# Nanobody substitutions against a Streptococcus suis MucBP domain-containing protein

Target sequence: AHAPENGVVKEGEQTITYEYKEKVETPVVKTGSVVARYVIEGTEDEIADDKSVKPTDTPVDEPYGDTPPATITKDGKTYELVRTRTNEGDAPSNGTVVEGEQTITYEYKEKVETPV

Starting nanobody (VHH): QVQLVESGGGLVQAGGSLRLSCAASGRTGSIRVMGWFRQAPGKEREFVAAIGRLLGTTYYADSVKGRFTISRDNAKNTVYLQMNSLKPEDTAVYYCAAGPTGYGAQSAEENYAYWGQGTQVTVSS

Co-folded model of the target and the binder:
Amino acid sequence: AHAPENGVVKEGEQTITYEYKEKVETPVVKTGSVVARYVIEGTEDEIADDKSVKPTDTPVDEPYGDTPPATITKDGKTYELVRTRTNEGDAPSNGTVVEGEQTITYEYKEKVETPV
Amino acid sequence: QVQLVESGGGLVQAGGSLRLSCAASGRTGSIRVMGWFRQAPGKEREFVAAIGRLLGTTYYADSVKGRFTISRDNAKNTVYLQMNSLKPEDTAVYYCAAGPTGYGAQSAEENYAYWGQGTQVTVSS
């Protein structure tokens, strides 16, 4: 910086001697991301585009929350939300960011029209 | 069940480059993250790099930042590790790993469910 706020200014020939404060190193900020996906129950078949809930470079420990749509229409079929998958490795719909990419998996089933 | 097959290891001079590949097969739709770990003789296995399947979010160990680049080709279920400016200290067996690790630190090997057999990288002085 061009300001000598941390230095000791000596008079005379404009000889400037800076007294340096303790050097403060910038902490390494750990980051992650959160993405939501929408699949048919019990499968990995996606029925909608993924959603970025928290982008890359989101600080660790930042809270996140997401609410999936109750229904999704694809190829003329309507799918209804069944659950947020809680199997190992899937992220909850609400939580805090951890390092790396976290994936929320929402499961849907095709709505079957009731006869009559 | 996911099988991982590494390739691209070998002997290279210090300052050189290598590109590792890891192809995944089987029930790959369950994979959220793929990454690389390495183990030098007499040392614990350590994290190198990871990449998320959906957003491509990358994460690197400090020791390789700026020198290594992880990338992916989702159509081939393959990840790559481009290793540049190699040093003798990079000599190790490199393991590809894949997991559902979607809730947990991607540098923690216990969060990876599937592992390759490893490929040797040797960097000579």

Residues are numbered sequentially along each chain, not by an antibody scheme. All structures and binding effects here were computed; none were measured.

The site lay on the target's strands and adjoining loops. The starting binder's CDR2 rested against target Ser33, Val35 and Glu101, with its backbone hydrogen-bonded to that glutamate. CDR3 reached target Gly89, Ala91, Pro92 and Gln102, while CDR1 sat near target Arg37. Each variant was built on and compared with the incumbent, the best design up to that point.

## 1. Positions 54 and 57

Changing leucine 54 to threonine and threonine 57 to glutamine, both in CDR2, enhanced predicted binding. Thr54 still packed on target Val35 and added a hydroxyl that hydrogen-bonded to target Asp50. Gln57 traded side-chain bonds with target Ser33 and Glu101 for bonds to target Thr31 and the Asp57 backbone. Binder Arg32 also gained salt bridges to target Glu46 and Asp50. Neither substitution could be credited alone, and both entered the incumbent.

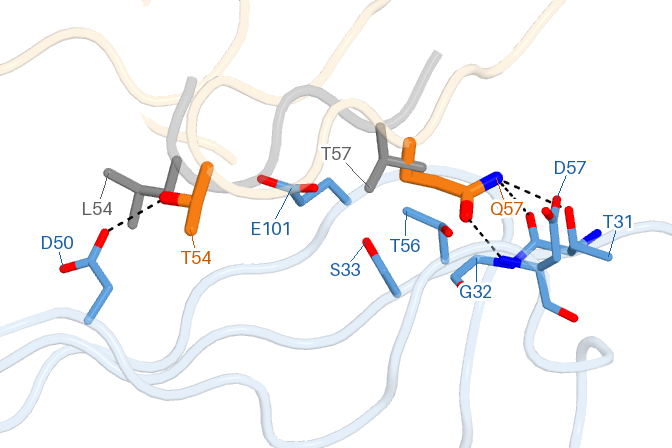
Leucine 54 to threonine and threonine 57 to glutamine near target Thr31, Asp50 and Asp57, with old side chains gray, new ones orange and target residues blue. Throughout, dashed lines are the polar contacts of just the one model drawn; the text follows the consensus of the predictions, so the two can differ.

## 2. Position 55

The prediction for leucine 55 to phenylalanine was much worse. The CDR2 ring kept leucine's contacts with target Val35 and Ser52 but no longer packed on target Glu101. Binder Gly56 lost its backbone bond to that glutamate, and binder Gln57 changed partners, suggesting that the bulkier residue disturbed the loop.

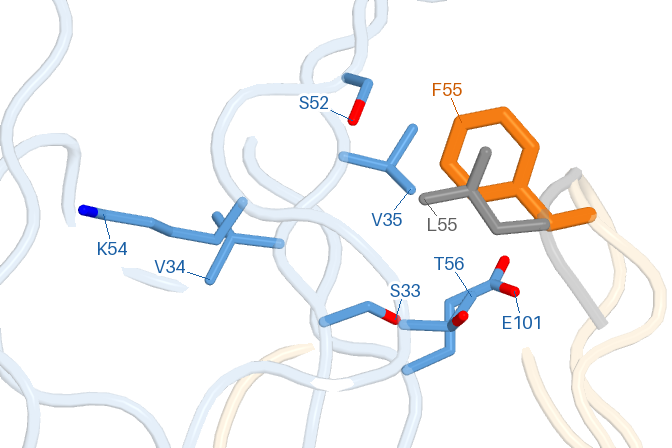
Leucine 55 to phenylalanine near target Val35, Ser52 and Glu101.

## 3. Position 59

The computed effect of tyrosine 59 to isoleucine was favorable. In the incumbent, this CDR2 tyrosine packed on target Glu99, whereas isoleucine touched both Glu99 and Gly100. A compact, branched side chain may have fitted more closely against this target loop, where glycine leaves the backbone exposed. Ile59 was carried forward.

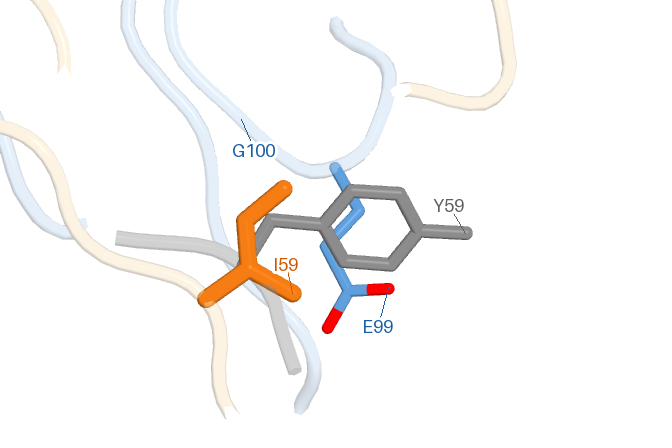
Tyrosine 59 to isoleucine beside target Glu99 and Gly100.

## 4. Positions 55 and 101

In the model, leucine 55 to phenylalanine with threonine 101 to alanine appeared to leave the binder worse at binding. Phe55 spread onto target Ser33 and Thr56, while binder Gln57 lost its bond to the target Asp57 backbone. In CDR3, Ala101 packed on target Gln102 and Thr103, where threonine had only grazed the surface. The extra packing brought no net benefit.

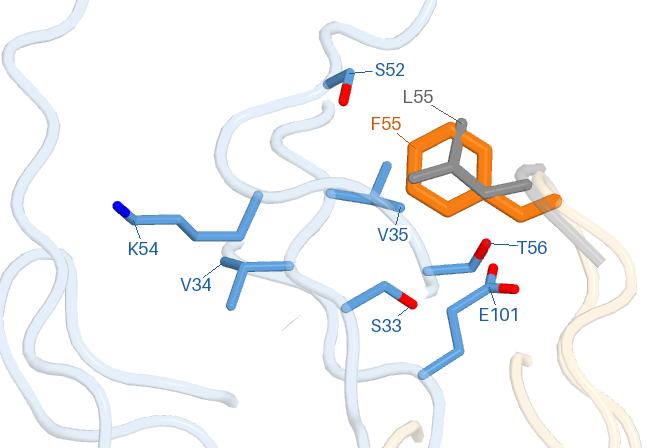
Leucine 55 to phenylalanine near target Ser33, Val35 and Thr56.

## 5. Position 55

Leucine 55 to phenylalanine alone, now alongside Ile59, seemed to hurt predicted binding. The ring again reached target Ser33 and Thr56, and binder Gln57 again let go of the target Asp57 backbone. That bond vanished in every Phe55 variant, so the ring probably competed with its neighbor for space.

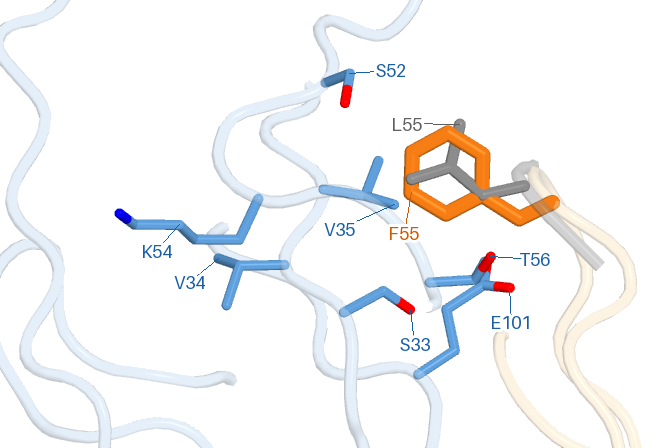
Leucine 55 to phenylalanine near target Ser33, Ser52 and Thr56.

## 6. Positions 55 and 57

With leucine 55 to isoleucine and glutamine 57 to threonine, modelled binding was greatly diminished. Isoleucine, which branches nearer the backbone, lost contact with target Ser52. Thr57 recovered its original bonds to target Ser33 and Glu101 but gave up those to target Thr31 and Asp57. Either loss could have contributed.

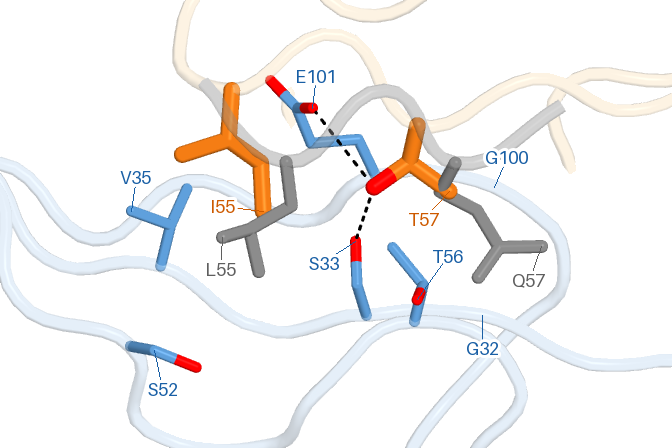
Leucine 55 to isoleucine and glutamine 57 to threonine near target Ser33, Ser52 and Glu101.

## 7. Positions 32 and 57

For arginine 32 to histidine with glutamine 57 to serine, the computed verdict was far worse. In CDR1, His32 replaced a like-charge encounter with target Arg37 by a hydrogen bond, but forfeited the salt bridges to target Glu46 and Asp50. Ser57 bonded to target Ser33 and Glu101, yet lacked most of glutamine's packing. The two effects could not be separated.

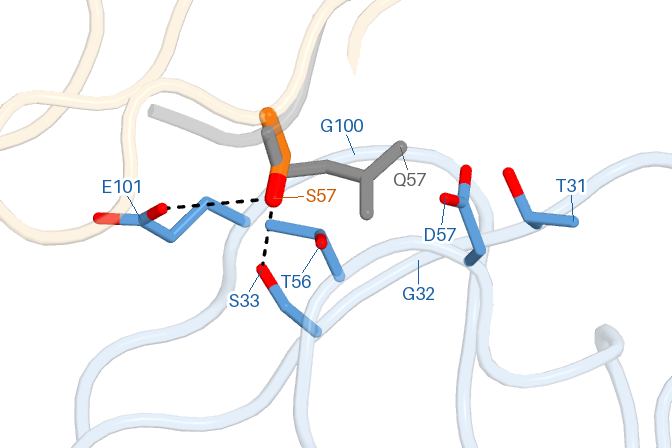
Glutamine 57 to serine near target Thr31, Ser33 and Glu101.

## 8. Position 57

The predicted effect of glutamine 57 to asparagine was strongly detrimental. Asparagine carries the same amide on a chain one carbon shorter. It still packed on target Gly32, Ser33 and Thr56, but lost the bonds to target Thr31 and Asp57 and the packing on target Gly100 and Glu101. This isolated substitution suggested that reach mattered, beyond simply having an amide.

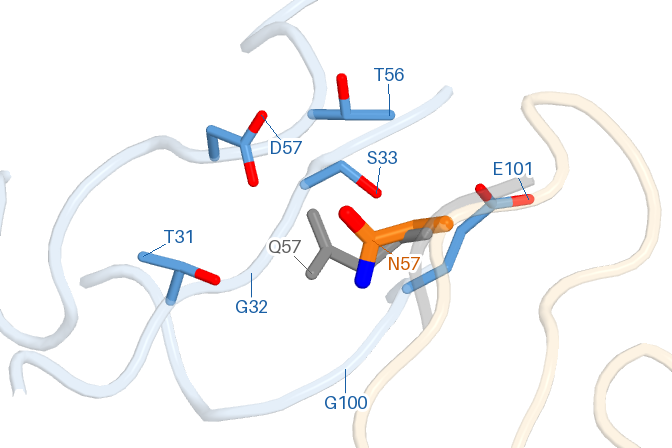
Glutamine 57 to asparagine near target Thr31, Asp57 and Gly100.

## 9. Position 103

Tyrosine 103 to alanine appeared to leave the modelled binder no better or worse. The CDR3 ring had packed on target Ala91, Pro92, Val98 and Gln102 and bonded to the target Thr96 backbone. Alanine kept only the main-chain bond with target Gly89. Despite its broad footprint, the ring apparently contributed little overall.

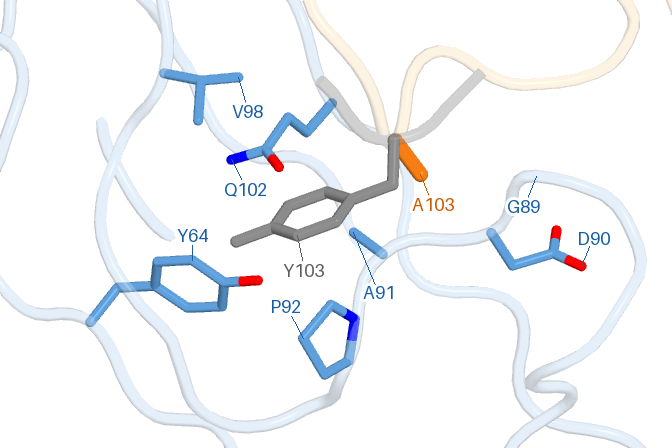
Tyrosine 103 to alanine near target Gly89, Ala91 and Pro92.

## 10. Positions 54 and 57

Threonine 54 to phenylalanine with glutamine 57 to asparagine seemed to hurt predicted binding badly. Lacking a hydroxyl, Phe54 lost the bond to target Asp50 and lay against target Val35, Arg37 and Thr103. Asn57 made none of glutamine's hydrogen bonds. Asparagine alone had already caused a large drop, so the ring could not be singled out.

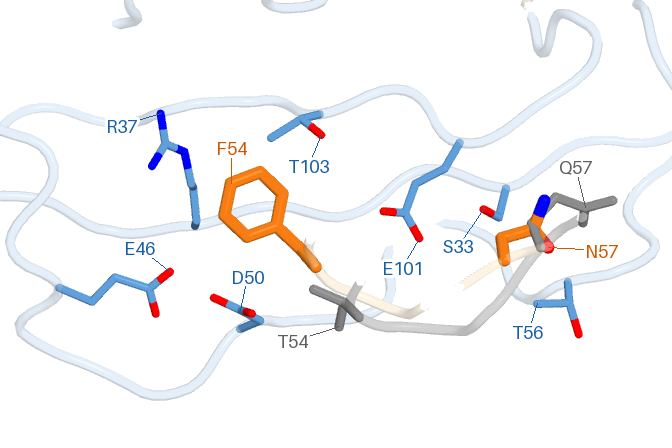
Threonine 54 to phenylalanine and glutamine 57 to asparagine near target Ser33, Arg37 and Asp50.

## 11. Position 54

Threonine 54 to tyrosine roughly preserved predicted binding. Tyrosine stayed on target Val35 but left target Asp50, packing on target Arg37 and Thr103 and hydrogen-bonding to the arginine. Binder Arg32 swapped its salt bridge with target Glu46 for one with Asp90. The new contacts may have offset the old, but the incumbent kept threonine.

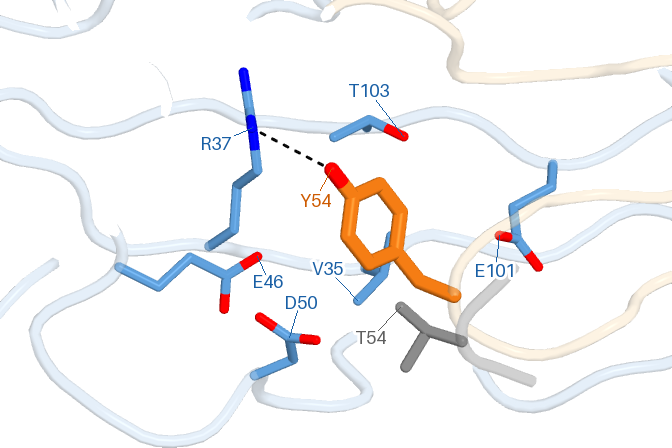
Threonine 54 to tyrosine near target Val35, Arg37 and Asp50.

## 12. Positions 101 and 106

The prediction for threonine 101 to serine with glutamine 106 to tyrosine, both in CDR3, was worse. Ser101 bonded to the target backbone at Glu101 and Thr103. Tyr106 kept glutamine's contacts and added packing on target Glu101. Binder Gly104 lost its bond to target Gln102, but so had the neutral Ala103 variant, and the contacts did not explain the decline.

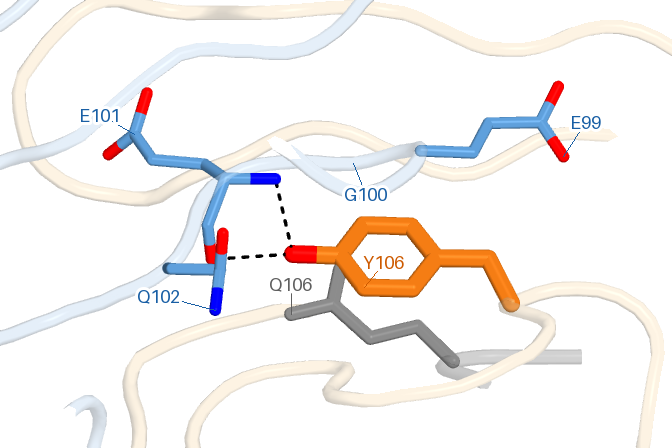
Glutamine 106 to tyrosine near target Gly100 and Glu101.

## 13. Positions 57 and 103

The modelled effect of glutamine 57 to asparagine with tyrosine 103 to arginine was detrimental. Asn57 again missed target Thr31 and Asp57. Arg103 packed only on target Pro92 and lost the main-chain bond with target Gly89. The shortened side chain at 57 was the likelier cause, although it was unclear why the drop was milder than with asparagine alone.

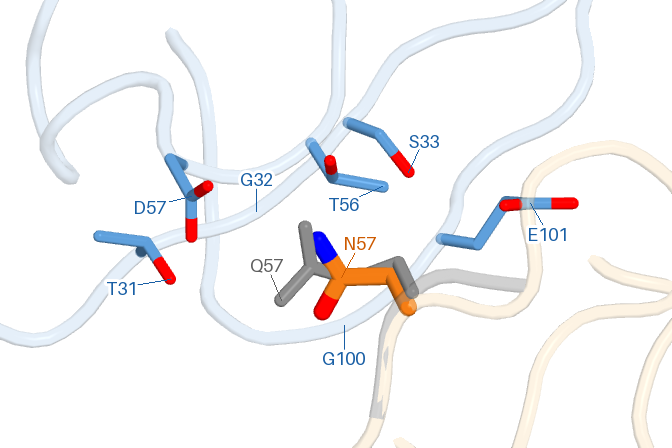
Glutamine 57 to asparagine near target Thr31, Thr56 and Asp57.

## 14. Position 54

In the model, threonine 54 to serine left binding about where it was. Serine kept the packing on target Val35 and Asp50 and the hydrogen bond to the aspartate. Threonine's methyl group therefore seemed dispensable, though the incumbent stayed unchanged.

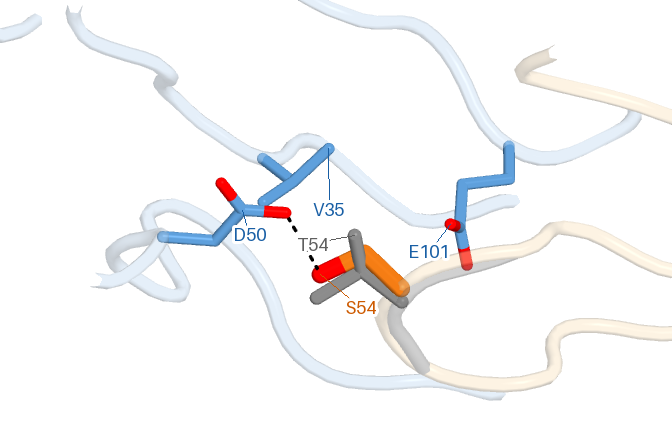
Threonine 54 to serine near target Val35, Asp50 and Glu101.

## 15. Positions 57 and 103

Glutamine 57 to asparagine with tyrosine 103 to glycine seemed to hurt computed binding. Asn57 found a hydrogen bond to target Ser33 but still fell short of target Thr31 and Asp57. Gly103, like alanine, kept only the main-chain bond with target Gly89. Since removing the ring had been tolerated before, position 57 was again the probable cause.

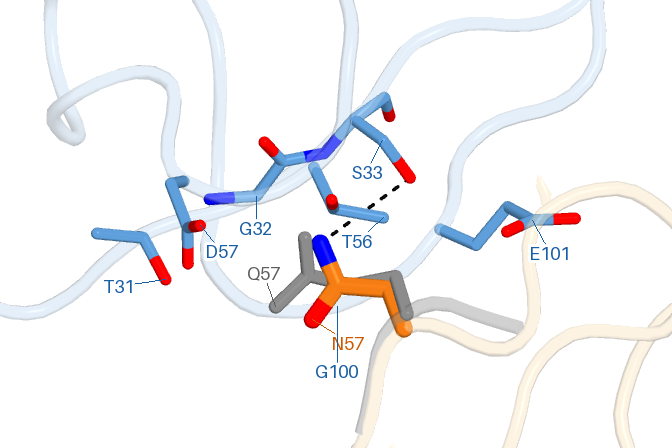
Glutamine 57 to asparagine near target Thr31, Ser33 and Asp57.

## 16. Position 103

With tyrosine 103 to histidine, predicted binding was essentially preserved. The smaller ring packed on target Ala91 and Pro92, but the bonds to target Gly89 and Thr96 disappeared. Neither bond appeared essential at this position. The incumbent retained tyrosine.

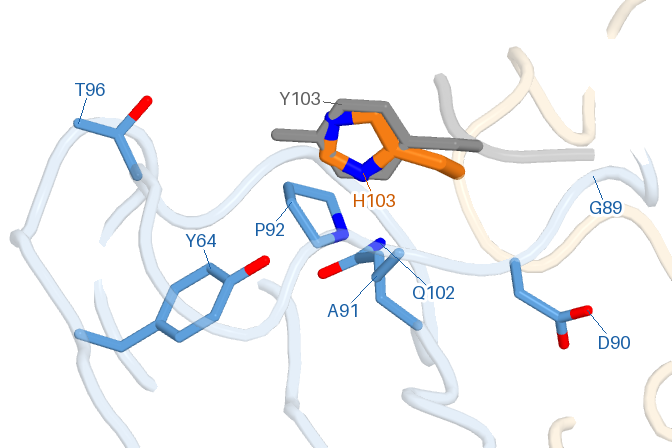
Tyrosine 103 to histidine near target Ala91, Pro92 and Thr96.

## 17. Position 101

For threonine 101 to lysine, the computed verdict was better. Threonine had only brushed the target's Glu88 to Asp90 loop, whereas Lys101 formed a main-chain hydrogen bond with target Gly89. Binder Arg32 left target Glu46, bonded to the Glu88 backbone and formed a salt bridge with Asp90. Lysine made no salt bridge itself, so it may have acted by repositioning the binder's loops or through longer-range attraction to this acidic patch. Lys101 was carried forward.

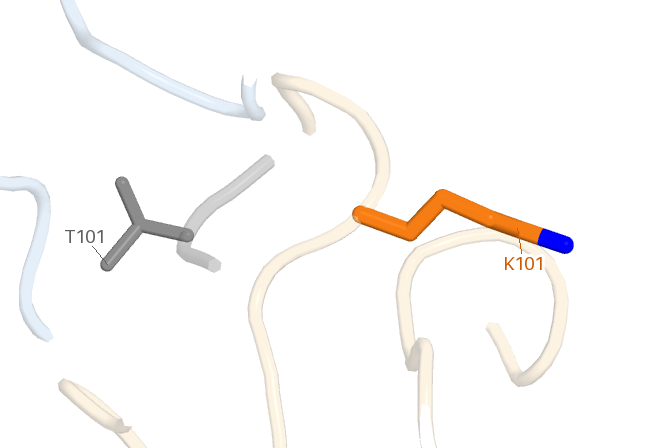
Threonine 101 to lysine, with the old binder laid onto the new pose and no target residue close enough to be drawn.

## The resulting design

Variant 17 was the best overall, combining Thr54, Gln57, Ile59 and Lys101. It was predicted to bind far better than the starting nanobody, and its modelled interface was confident.

Final sequence: QVQLVESGGGLVQAGGSLRLSCAASGRTGSIRVMGWFRQAPGKEREFVAAIGRTLGQTIYADSVKGRFTISRDNAKNTVYLQMNSLKPEDTAVYYCAAGPKGYGAQSAEENYAYWGQGTQVTVSS

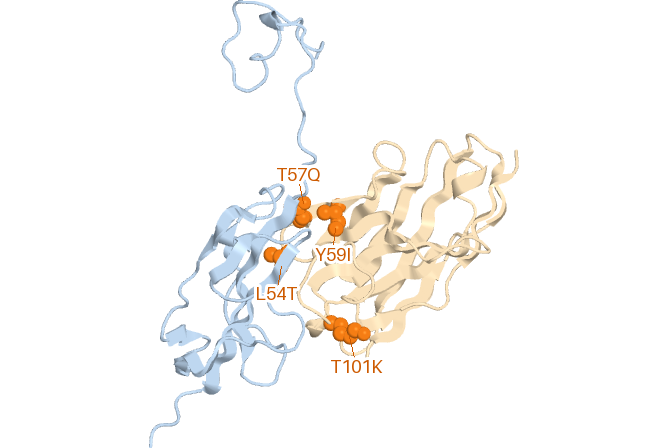
The final complex, with the target pale blue, the binder pale orange and side chains that differ from the start as orange spheres.

## What the target wants from a binder

The predictions favored a CDR2 whose backbone hydrogen-bonded to target Glu101, with Leu55 against target Val35 and Ser52 and Gln57 long enough to reach target Thr31 and Asp57. They argued against phenylalanine at 55 and asparagine at 57. Isoleucine at 55 and serine or threonine at 57 also fared poorly, though only in combinations.

Elsewhere, the models preferred isoleucine to tyrosine at 59, beside target Glu99 and Gly100, and lysine to threonine at 101, beside target Gly89. Binder Arg32 supplied salt bridges to the target's acidic residues, but was never replaced on its own.

Binder positions 54 and 103 were more permissive. Threonine, serine and tyrosine, all bearing hydroxyls, were comparable at 54, as were tyrosine, histidine and alanine at 103. Overall, the predictions favored a closely fitted CDR2 over added aromatic bulk.